The surface covered by this binder joined a patch of leucine, isoleucine and methionine side chains to an exposed stretch of loop and a helical face rich in arginine. It belonged to the alpha subunit of a bacterial fatty acid oxidation complex.

Target sequence: MNSMPQLVPNPIAQADPQYRQLRTHYDSVYQTLWYYLNGQPRPCFTPTLLTELQHLYTQLRAELTTPEGREIRFLVGCSDVPGVFNLGGDLHLFRHLIAQQDRAGLLHYGVSCIEALYVNITHLDADLTTISLVQGDALGGGFEKALSSNVLIAERSAKMGMPEILFNLFPGMGAYSLLQRKIGMVATEKMILSGRIYQAEELHDMGVVDILAEDGEGERTVYAYIKKHLHAANGYAALRRVRDLCAPITYEELYATVEIWVEAALRLTSKDLRMMDRLIARQSARHAETV

Starting minibinder, 81 residues: GRRKTEKELKKLIKRMYELDKELDKYDEIIDKIVAEMVKAAWDGKLTIETAEEFHKEINKYENKWQKVDKEFQKVLEEYLS

Modelled complex:
């Protein structure tokens, strides 16, 4: 009796998994899978959120090998947290791991992050376009996640930046690799070394944000892009393939950058960690005020 | 270590209170400078040069904080000995 095979529906296309910090929605009309980040208790890349993202990507990779899954053409990442896309790395976890001098823990976390970003960069090596829709604050690893998609769409007033230098670190999960390919090394280093937070309009003028949406028009702008893409699908796909050929980002490059990040984190002094605490508190106060 | 009198212990406790208040003073000064730096960052006005200027001012008070903390730790060690 129980040895009979069971037909299992394609879970991504037909059902929303019961994630705690992630939500999904499939729009079959536009062949678009949406996911909504909701890190808890702070909207950062918690270990739980990273695990759930890895599960989503594993399921999507498997599904794309099936006739039903091959209908999925777009993967759009956004956020369920008002005013926030994602605030970046789990700084409370970093503080703990650095205090313990836990090299393996830091490396494991960093690897989990780049594995989540690499899916966006490589679009699962499939006929899939990855899109980030940024409608609120994206800091550090949150900005890196946004940049890792094939297309970065942001609402005009959304703010993005990499404040890690302000506590004597750097954004180690792909920022340099992603940005220098878009705007060159000089502009990239100015962004990283200043700790400045930018509005989406300025990042669009610089060539970092691919498509600028008016505030409140982000989702409509995503679908406008998707419609244009589908109308000229052969051309868009061919151009993406050429971009991948001419400007590749390898996993080895990202992994080596994480190793550098781990060593830099382990060298942070107690003064640097007190600065980190002050900056966490200011960011938390800002988030509470904008809700 | 040698057993301390009640008067000696009260003196050490009083000194630790004084040093702790001085640490709080420097913490407040540093927090105010950090708040200004964070505001500059979010306003899109932070440059490498202005971030360095903020850090120089912060480090001035961090150095004072560390000097006071070192004295606090010495007094704490004496109290616990």
């Amino acid at each position: 009796m129980n040895s009979m095979p069971q037909l299992v529906p394609n879970p991504i296309a037909q059902a929303d998994p019961q994630y705690r910090q992630l939500r999904t929605h499939y729009d079959s009309v536009y062949q678009t899978l949406w996911y909504y980040l909701n890190g808890q208790p702070r909207p950062c890349f918690t270990p739980t959120l990273l695990t759930e993202l890895q599960h989503l990507y594993t399921q999507l990779r498997a599904e794309l090998t099936t006739p039903e899954g091959r209908e999925i053409r777009f993967l759009v990442g956004c956020s369920d947290v008002p005013g926030v896309f994602n605030l970046g790395g789990d700084l409370h976890l970093f503080r703990h791991l650095i205090a313990q001098q836990d090299r393996a823990g830091l490396l494991h976390y960093g690897v989990s992050c780049i594995e989540a970003l690499y899916v966006n960069i490589t679009h699962l090596d499939a006929d899939l376009t990855t899109i980030s829709l940024v409608q609120g604050d994206a800091l550090g690893g949150g900005f890196e996640k946004a940049l890792s998609s094939n297309v970065l769409i942001a609402e005009r007033s959304a703010k993005m930046g990499m404040p890690e230098i302000l506590f004597n670190l750097f954004p180690g999960m792909g920022a340099y690799s992603l940005l220098q390919r878009k705007i060159g090394m000089v502009a990239t280093e100015k962004m990283i070394l200043s700790g400045r937070i930018y509005q989406a309009e300025e990042l669009h003028d610089m060539g970092v944000v691919d498509i600028l949406a008016e505030d409140g028009e982000g989702e409509r702008t995503v679908y406008a892009y998707i419609k244009k893409h589908l109308h000229a699908a052969n051309g868009y796909a061919a151009l993406r393939r050429v971009r991948d050929l001419c400007a590749p980002i390898t996993y080895e490059e990202l992994y080596a950058t994480v190793e550098i990040w781990v060593e830099a984190a382990l060298r942070l002094t107690s003064k640097d960690l007190r600065m980190m605490d002050r900056l966490i508190a200011r960011q938390s106060a800002r988030h509470a005020e904008t809700v | 270590g040698r057993r301390k009198t009640e008067k000696e212990l009260k003196k050490l406790i009083k000194r630790m209170y004084e040093l702790d208040k001085e640490l709080d003073k420097y913490d407040e000064i540093i927090d105010k400078i950090v708040a200004e730096m964070v505001k500059a960052a979010w306003d899109g006005k932070l440059t490498i040069e202005t971030a360095e200027e903020f850090h120089k001012e912060i480090n001035k008070y961090e150095n004072k904080w560390q000097k006071v903390d070192k004295e606090f730790q010495k007094v704490l060690e004496e109290y616990l000995s």

All structures and binding effects described here were computed, and none was measured.

The binder consisted of two helices and a connecting loop. On the first helix, Asp27 and Asp31 formed salt bridges with target Arg278, while Ile30, Val34, Met37 and Val38 made a nonpolar ridge leading to Trp42. Binder Ala41 and Gly44 hydrogen-bonded through their backbones to target Ile197 and Arg196, respectively. The second helix ran from target Leu193 toward Lys271 and Arg274.

The loop mutation L46E was predicted to be very harmful relative to the starting design. Leu46 had rested against target Leu166 and Arg196, whereas the glutamate variant could not be placed reliably on the target. A charge beside Leu166 probably cost more than the nearby arginine could repay.

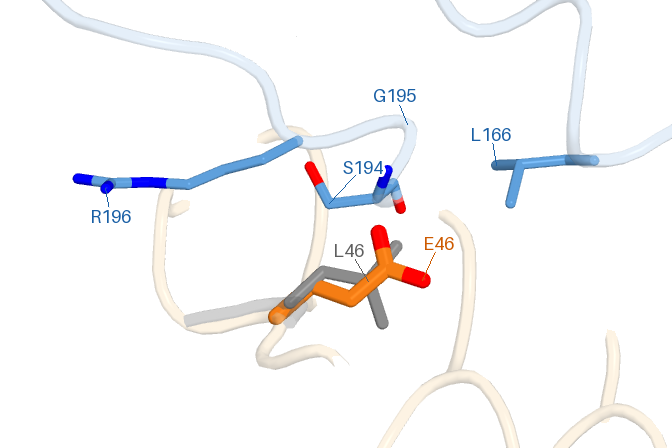
L46E laid onto the earlier design's pose, with the old side chain gray, the new one orange, and target Leu166, Ser194, Gly195 and Arg196 blue. Here and below, any dashes link polar atoms that lie close in one sampled model; a bond that most other predictions lack is treated as absent in the text.

N59D, on the second helix, was predicted to be harmless but brought no gain and was not kept. Asn59 had grazed target Lys271, and the aspartate formed a salt bridge with it. Such pairs often yield little, because both charges are already well solvated by water.

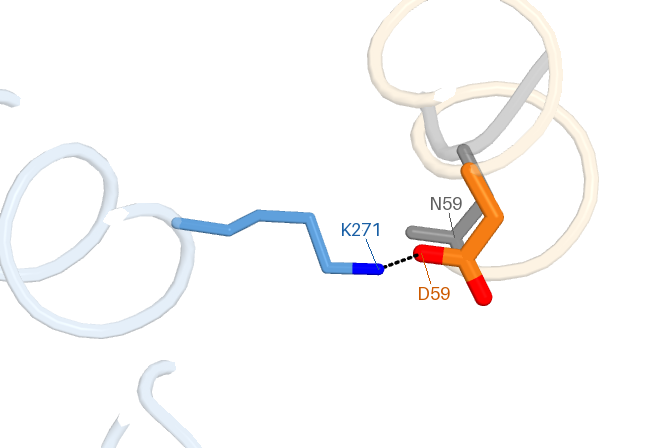
N59D beside target Lys271.

The variant L80Y outperformed the starting design in silico and became the running best. Position 80, near the end of the second helix, made no lasting contact with the target as either leucine or tyrosine, so the contacts did not explain the gain.

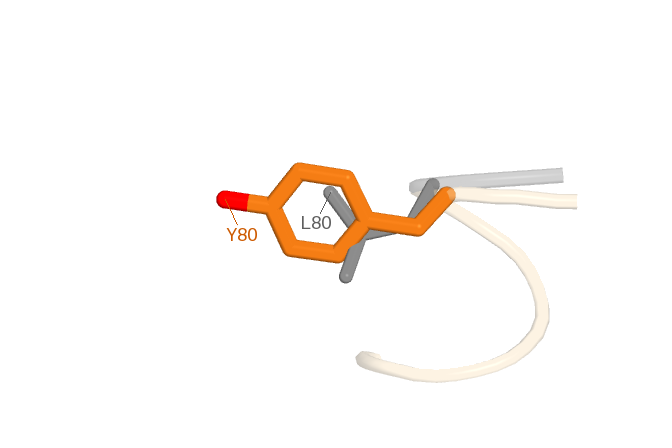
L80Y, with no target residue close enough to be drawn.

On that background, I48T was predicted to destabilize the complex. Ile48, early in the second helix, had lain against target Leu193 and Ser194, but threonine only brushed these residues and Lys190. The smaller, more polar side chain apparently covered the patch less well.

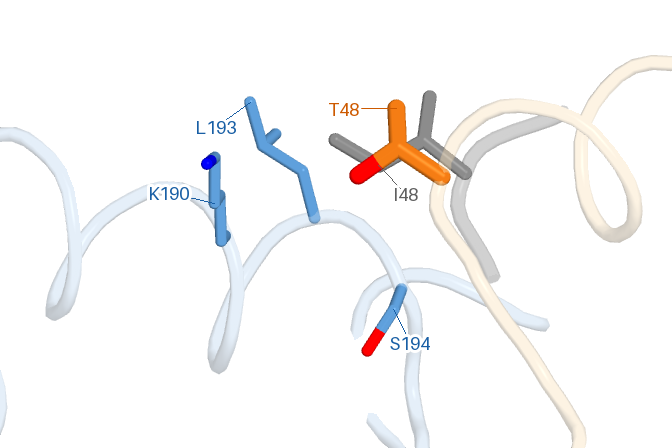
I48T with target Lys190, Leu193 and Ser194.

A41M left predicted binding about unchanged and was set aside. Near the end of the first helix, methionine preserved the main-chain hydrogen bond to target Ile197 and added packing against Arg196 and Ile197. The backbone seemed to matter more here than extra side-chain surface.

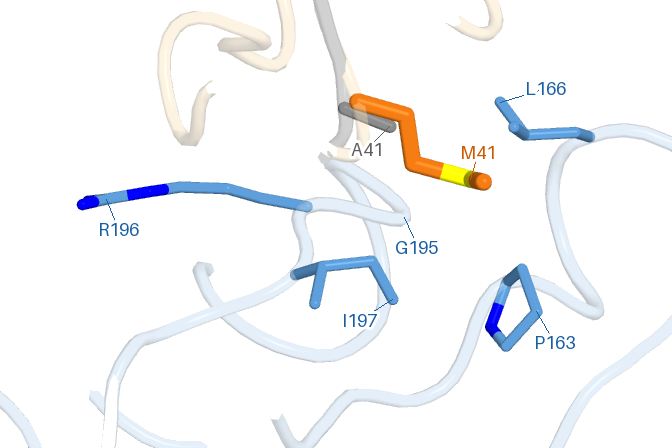
A41M near target Leu166, Arg196 and Ile197.

At the neighbouring position, W42H was predicted to destabilize the complex severely. Trp42 had spread across target Asp137, Leu139, Lys159, Ile197 and Arg286, and with histidine no dependable binding arrangement emerged. The small, polar imidazole was presumably a poor substitute for the broad face of the indole.

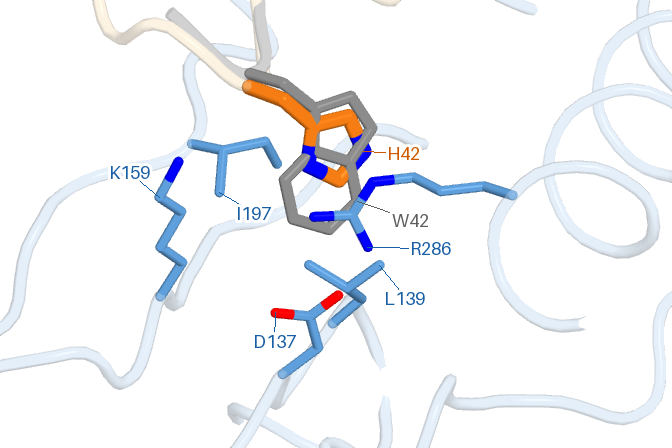
W42H among target Asp137, Leu139, Lys159, Ile197 and Arg286.

The second-helix pair H55L+N59D was predicted to be helpful, and both mutations joined L80Y in the running best. His55 had leaned on target Leu166 and hydrogen-bonded to its backbone, while Asn59, in this background, had hydrogen-bonded to target Lys271. Afterward, Leu55 only skimmed target Leu166 and Met275, and Asp59 lightly touched Lys271, so the contacts offered no clear explanation. The earlier neutrality of N59D hinted that leucine suited these nonpolar neighbours, but H55L was never tested alone.

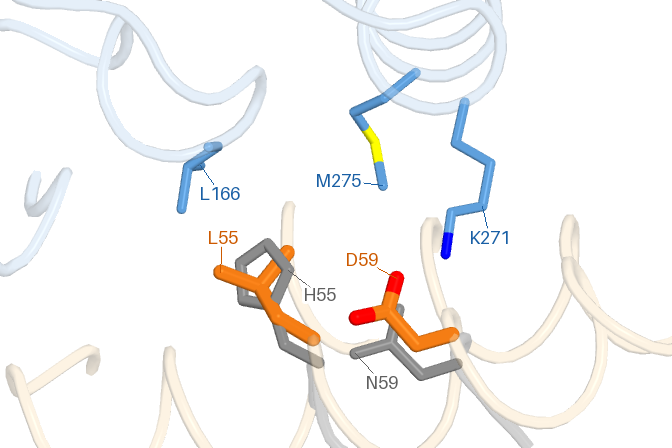
H55L+N59D with target Leu166, Lys271 and Met275.

W42F underperformed the new running best in silico. Phenylalanine retained packing against target Leu139, Ile197 and Arg286, and its backbone hydrogen-bonded to Lys159, but the tryptophan's packing against Asp137 and Lys159 was gone. Together with the histidine result, this suggested that the site rewarded a ring both large and hydrophobic.

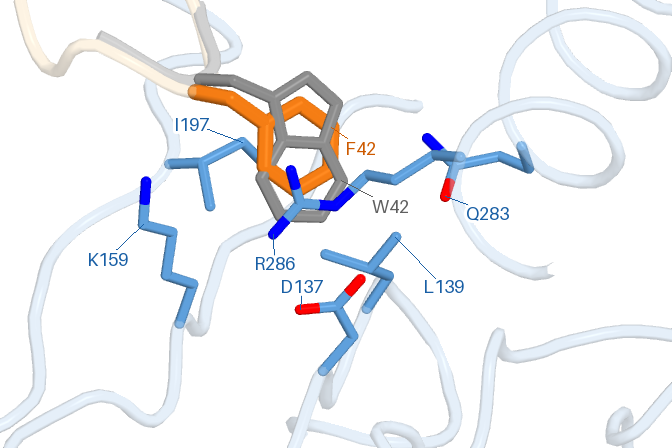
W42F among target Asp137, Leu139, Lys159, Ile197 and Arg286.

M37K, in the first helix, was predicted to be strongly harmful. Met37 had spanned target Leu166 and Met275, whereas lysine kept only the Leu166 contact. Both side chains are long and flexible, but lysine ends in a charge that was probably costly to bury between hydrophobic residues.

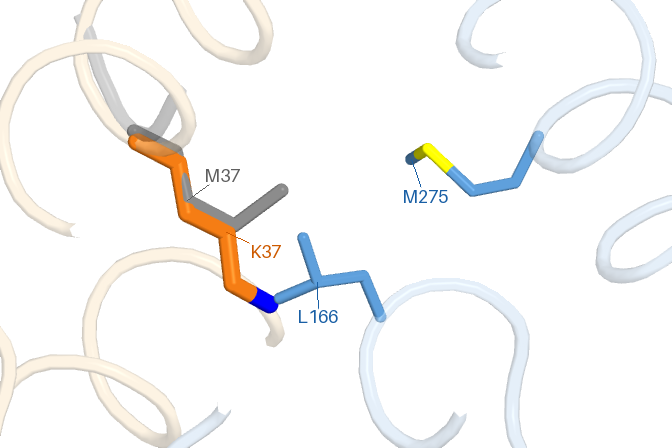
M37K with target Leu166 and Met275.

The model predicted that W65E would destabilize the complex. Trp65, on the second helix, had lain against target Arg274. Glutamate found no steady partner, and binder Glu62 also lost its packing against target Lys271. An aromatic face evidently served this arginine better than another opposite charge.

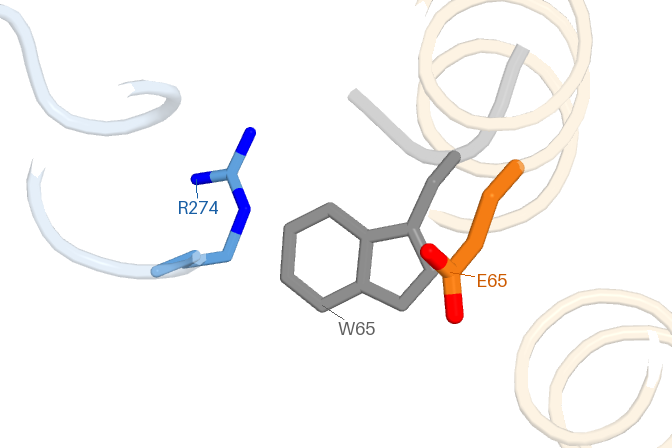
W65E beside target Arg274.

The variant A41L+E62K underperformed by a wide margin in silico. Ala41 had supplied the backbone bond to target Ile197, while Glu62, on the second helix, had touched target Lys271 and formed salt bridges with Arg274 and Arg278. The variant had no reliable placement. Repulsion between lysine and this basic cluster was a plausible cause, especially as position 41 had tolerated methionine, but the branched leucine could also have contributed.

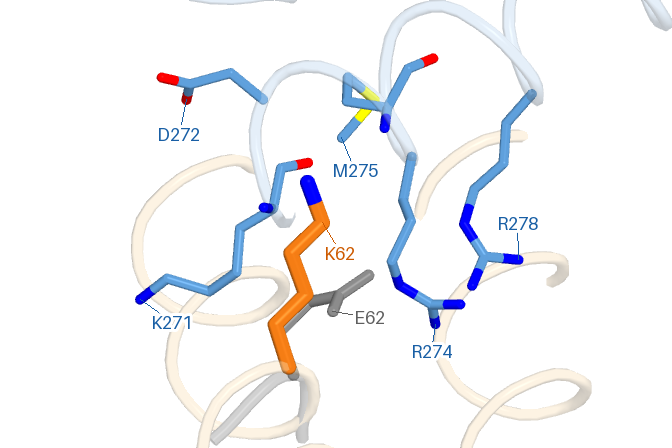
E62K laid onto the earlier design's pose, near target Lys271, Arg274 and Arg278.

A35E+I48M, with one mutation in each helix, was predicted to be harmful. Glu35, like the alanine before it, barely reached target Arg282, and Met48 covered target Lys190, Leu193 and Ser194 as isoleucine had. These unchanged contacts neither explained the loss nor assigned it to one mutation.

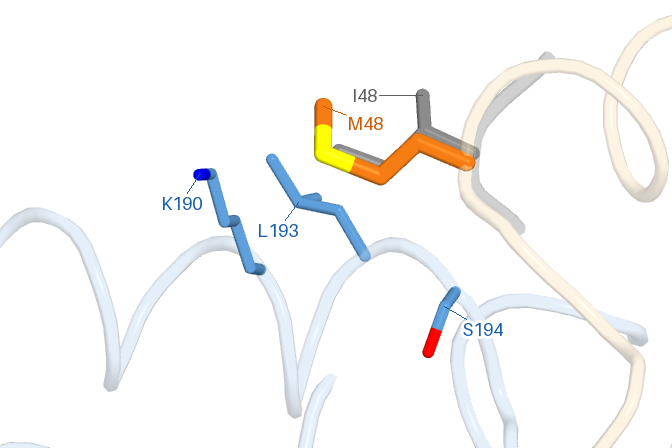
I48M with target Lys190, Leu193 and Ser194.

In the loop, L46Y was predicted to destabilize the complex greatly. Leucine had fitted against target Leu166 and Arg196, but the tyrosine variant gave no trustworthy bound structure. Since glutamate had also fared badly, the position appeared to favor a nonpolar side chain of moderate size, perhaps partly to hold the loop in shape.

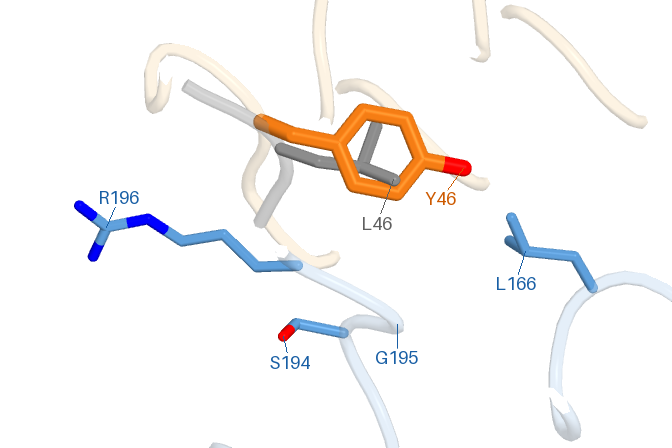
L46Y near target Leu166, Ser194, Gly195 and Arg196.

W42E+E62D heavily underperformed the running best in silico. Glu42 formed a salt bridge with target Arg286 but gave up the rest of the tryptophan's footprint. The shorter Asp62 still reached target Lys271 and Arg274 but no longer paired with Arg278. The other variants at position 42 made loss of the indole a likely contributor, although the two effects were not separated.

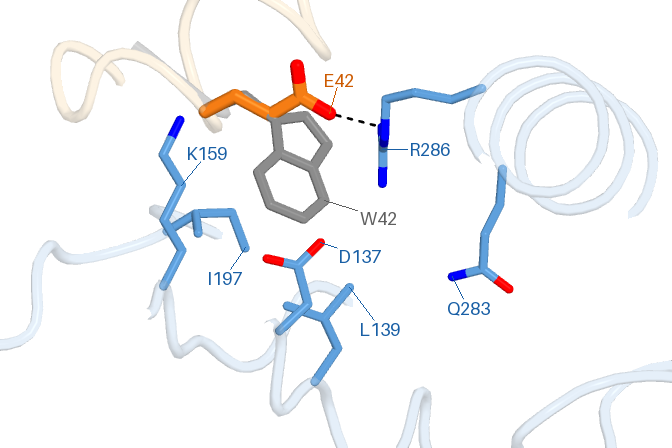
W42E among target Asp137, Leu139, Lys159, Ile197 and Arg286.

The first-helix mutation I30W was predicted to be very harmful. Ile30 had rested on target Arg278, and tryptophan extended to Arg274 and Met275 as well. Elsewhere, however, binder Val34 and Glu62 lost their contacts with target Arg278, and binder Asn63 lost a hydrogen bond to target Lys271. The bulky ring seemed to gain its contacts by displacing those of its neighbours.

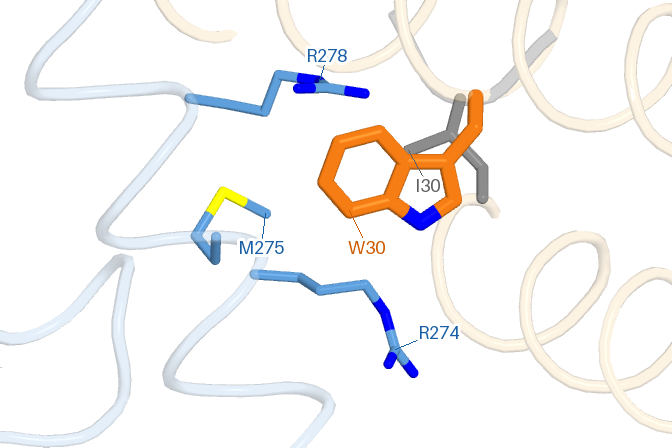
I30W with target Arg274, Met275 and Arg278.

For G44L, in the loop, the prediction was a strongly destabilized complex. The glycine backbone had hydrogen-bonded to target Arg196, whereas leucine lay against target Ile197, Tyr198 and Gln199. Binder Ala41 lost its backbone bond to Ile197, and binder Met37 and Leu46 parted from target Met275 and Leu166, respectively. Glycine probably permitted a turn or a close approach that leucine could not.

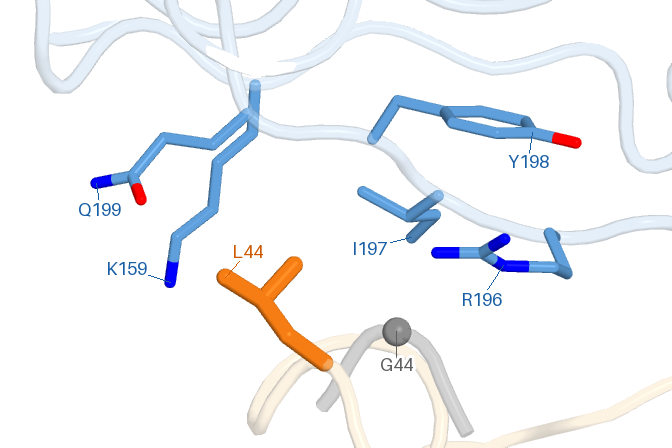
G44L near target Arg196, Ile197, Tyr198 and Gln199.

A51R, on the second helix, was predicted to stabilize the complex and was carried forward. Ala51 had scarcely reached target Leu166 and Ser194. Arginine lay along target Ile165 and Leu166 and hydrogen-bonded to the backbone of Leu193. Its long aliphatic stem and polar tip apparently outweighed the loss of binder Leu46's contact with Leu166 and of binder Glu62's salt bridge with target Arg278.

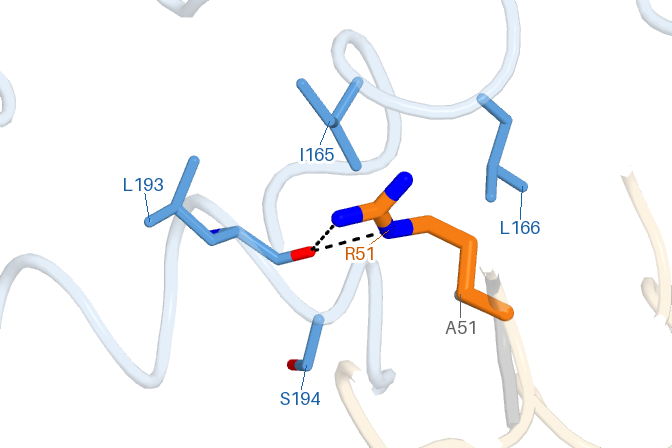
A51R with target Ile165, Leu166, Leu193 and Ser194.

The best design overall was A51R+H55L+N59D+L80Y, which far outperformed the starting design in silico and had a confidently modelled interface.

Final sequence: GRRKTEKELKKLIKRMYELDKELDKYDEIIDKIVAEMVKAAWDGKLTIETREEFLKEIDKYENKWQKVDKEFQKVLEEYYS

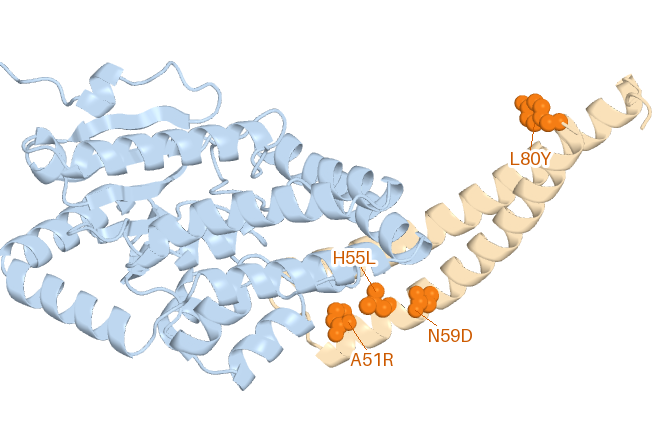
The whole final complex, with the target pale blue, the binder pale orange, and the side chains changed by A51R+H55L+N59D+L80Y as orange spheres.

Against this target, the predictions favored a binder built around closely fitted nonpolar side chains: tryptophan at position 42 for the broad site by target Leu139 and Ile197, methionine at 37 between target Leu166 and Met275, leucine at 46, and isoleucine at 30 and 48. They also favored keeping Gly44 and the backbone bond from position 41 to the target loop. Along the target's basic helix, the preferred design presented the acids Asp27, Asp31 and Glu62 together with the aromatic face of Trp65. Arginine at 51 added both packing and a hydrogen bond, while Tyr80 and the pair of Leu55 and Asp59 were favored for reasons the contacts left unclear.

The predictions disfavored charges in place of the packing residues at 37, 46 and 65, smaller rings at 42, a small polar residue at 48, and added bulk at 30, 44 or 46. Changes to Glu62 also fared poorly, though only tested alongside other mutations. A new salt bridge or a wider contact did not by itself improve predicted binding.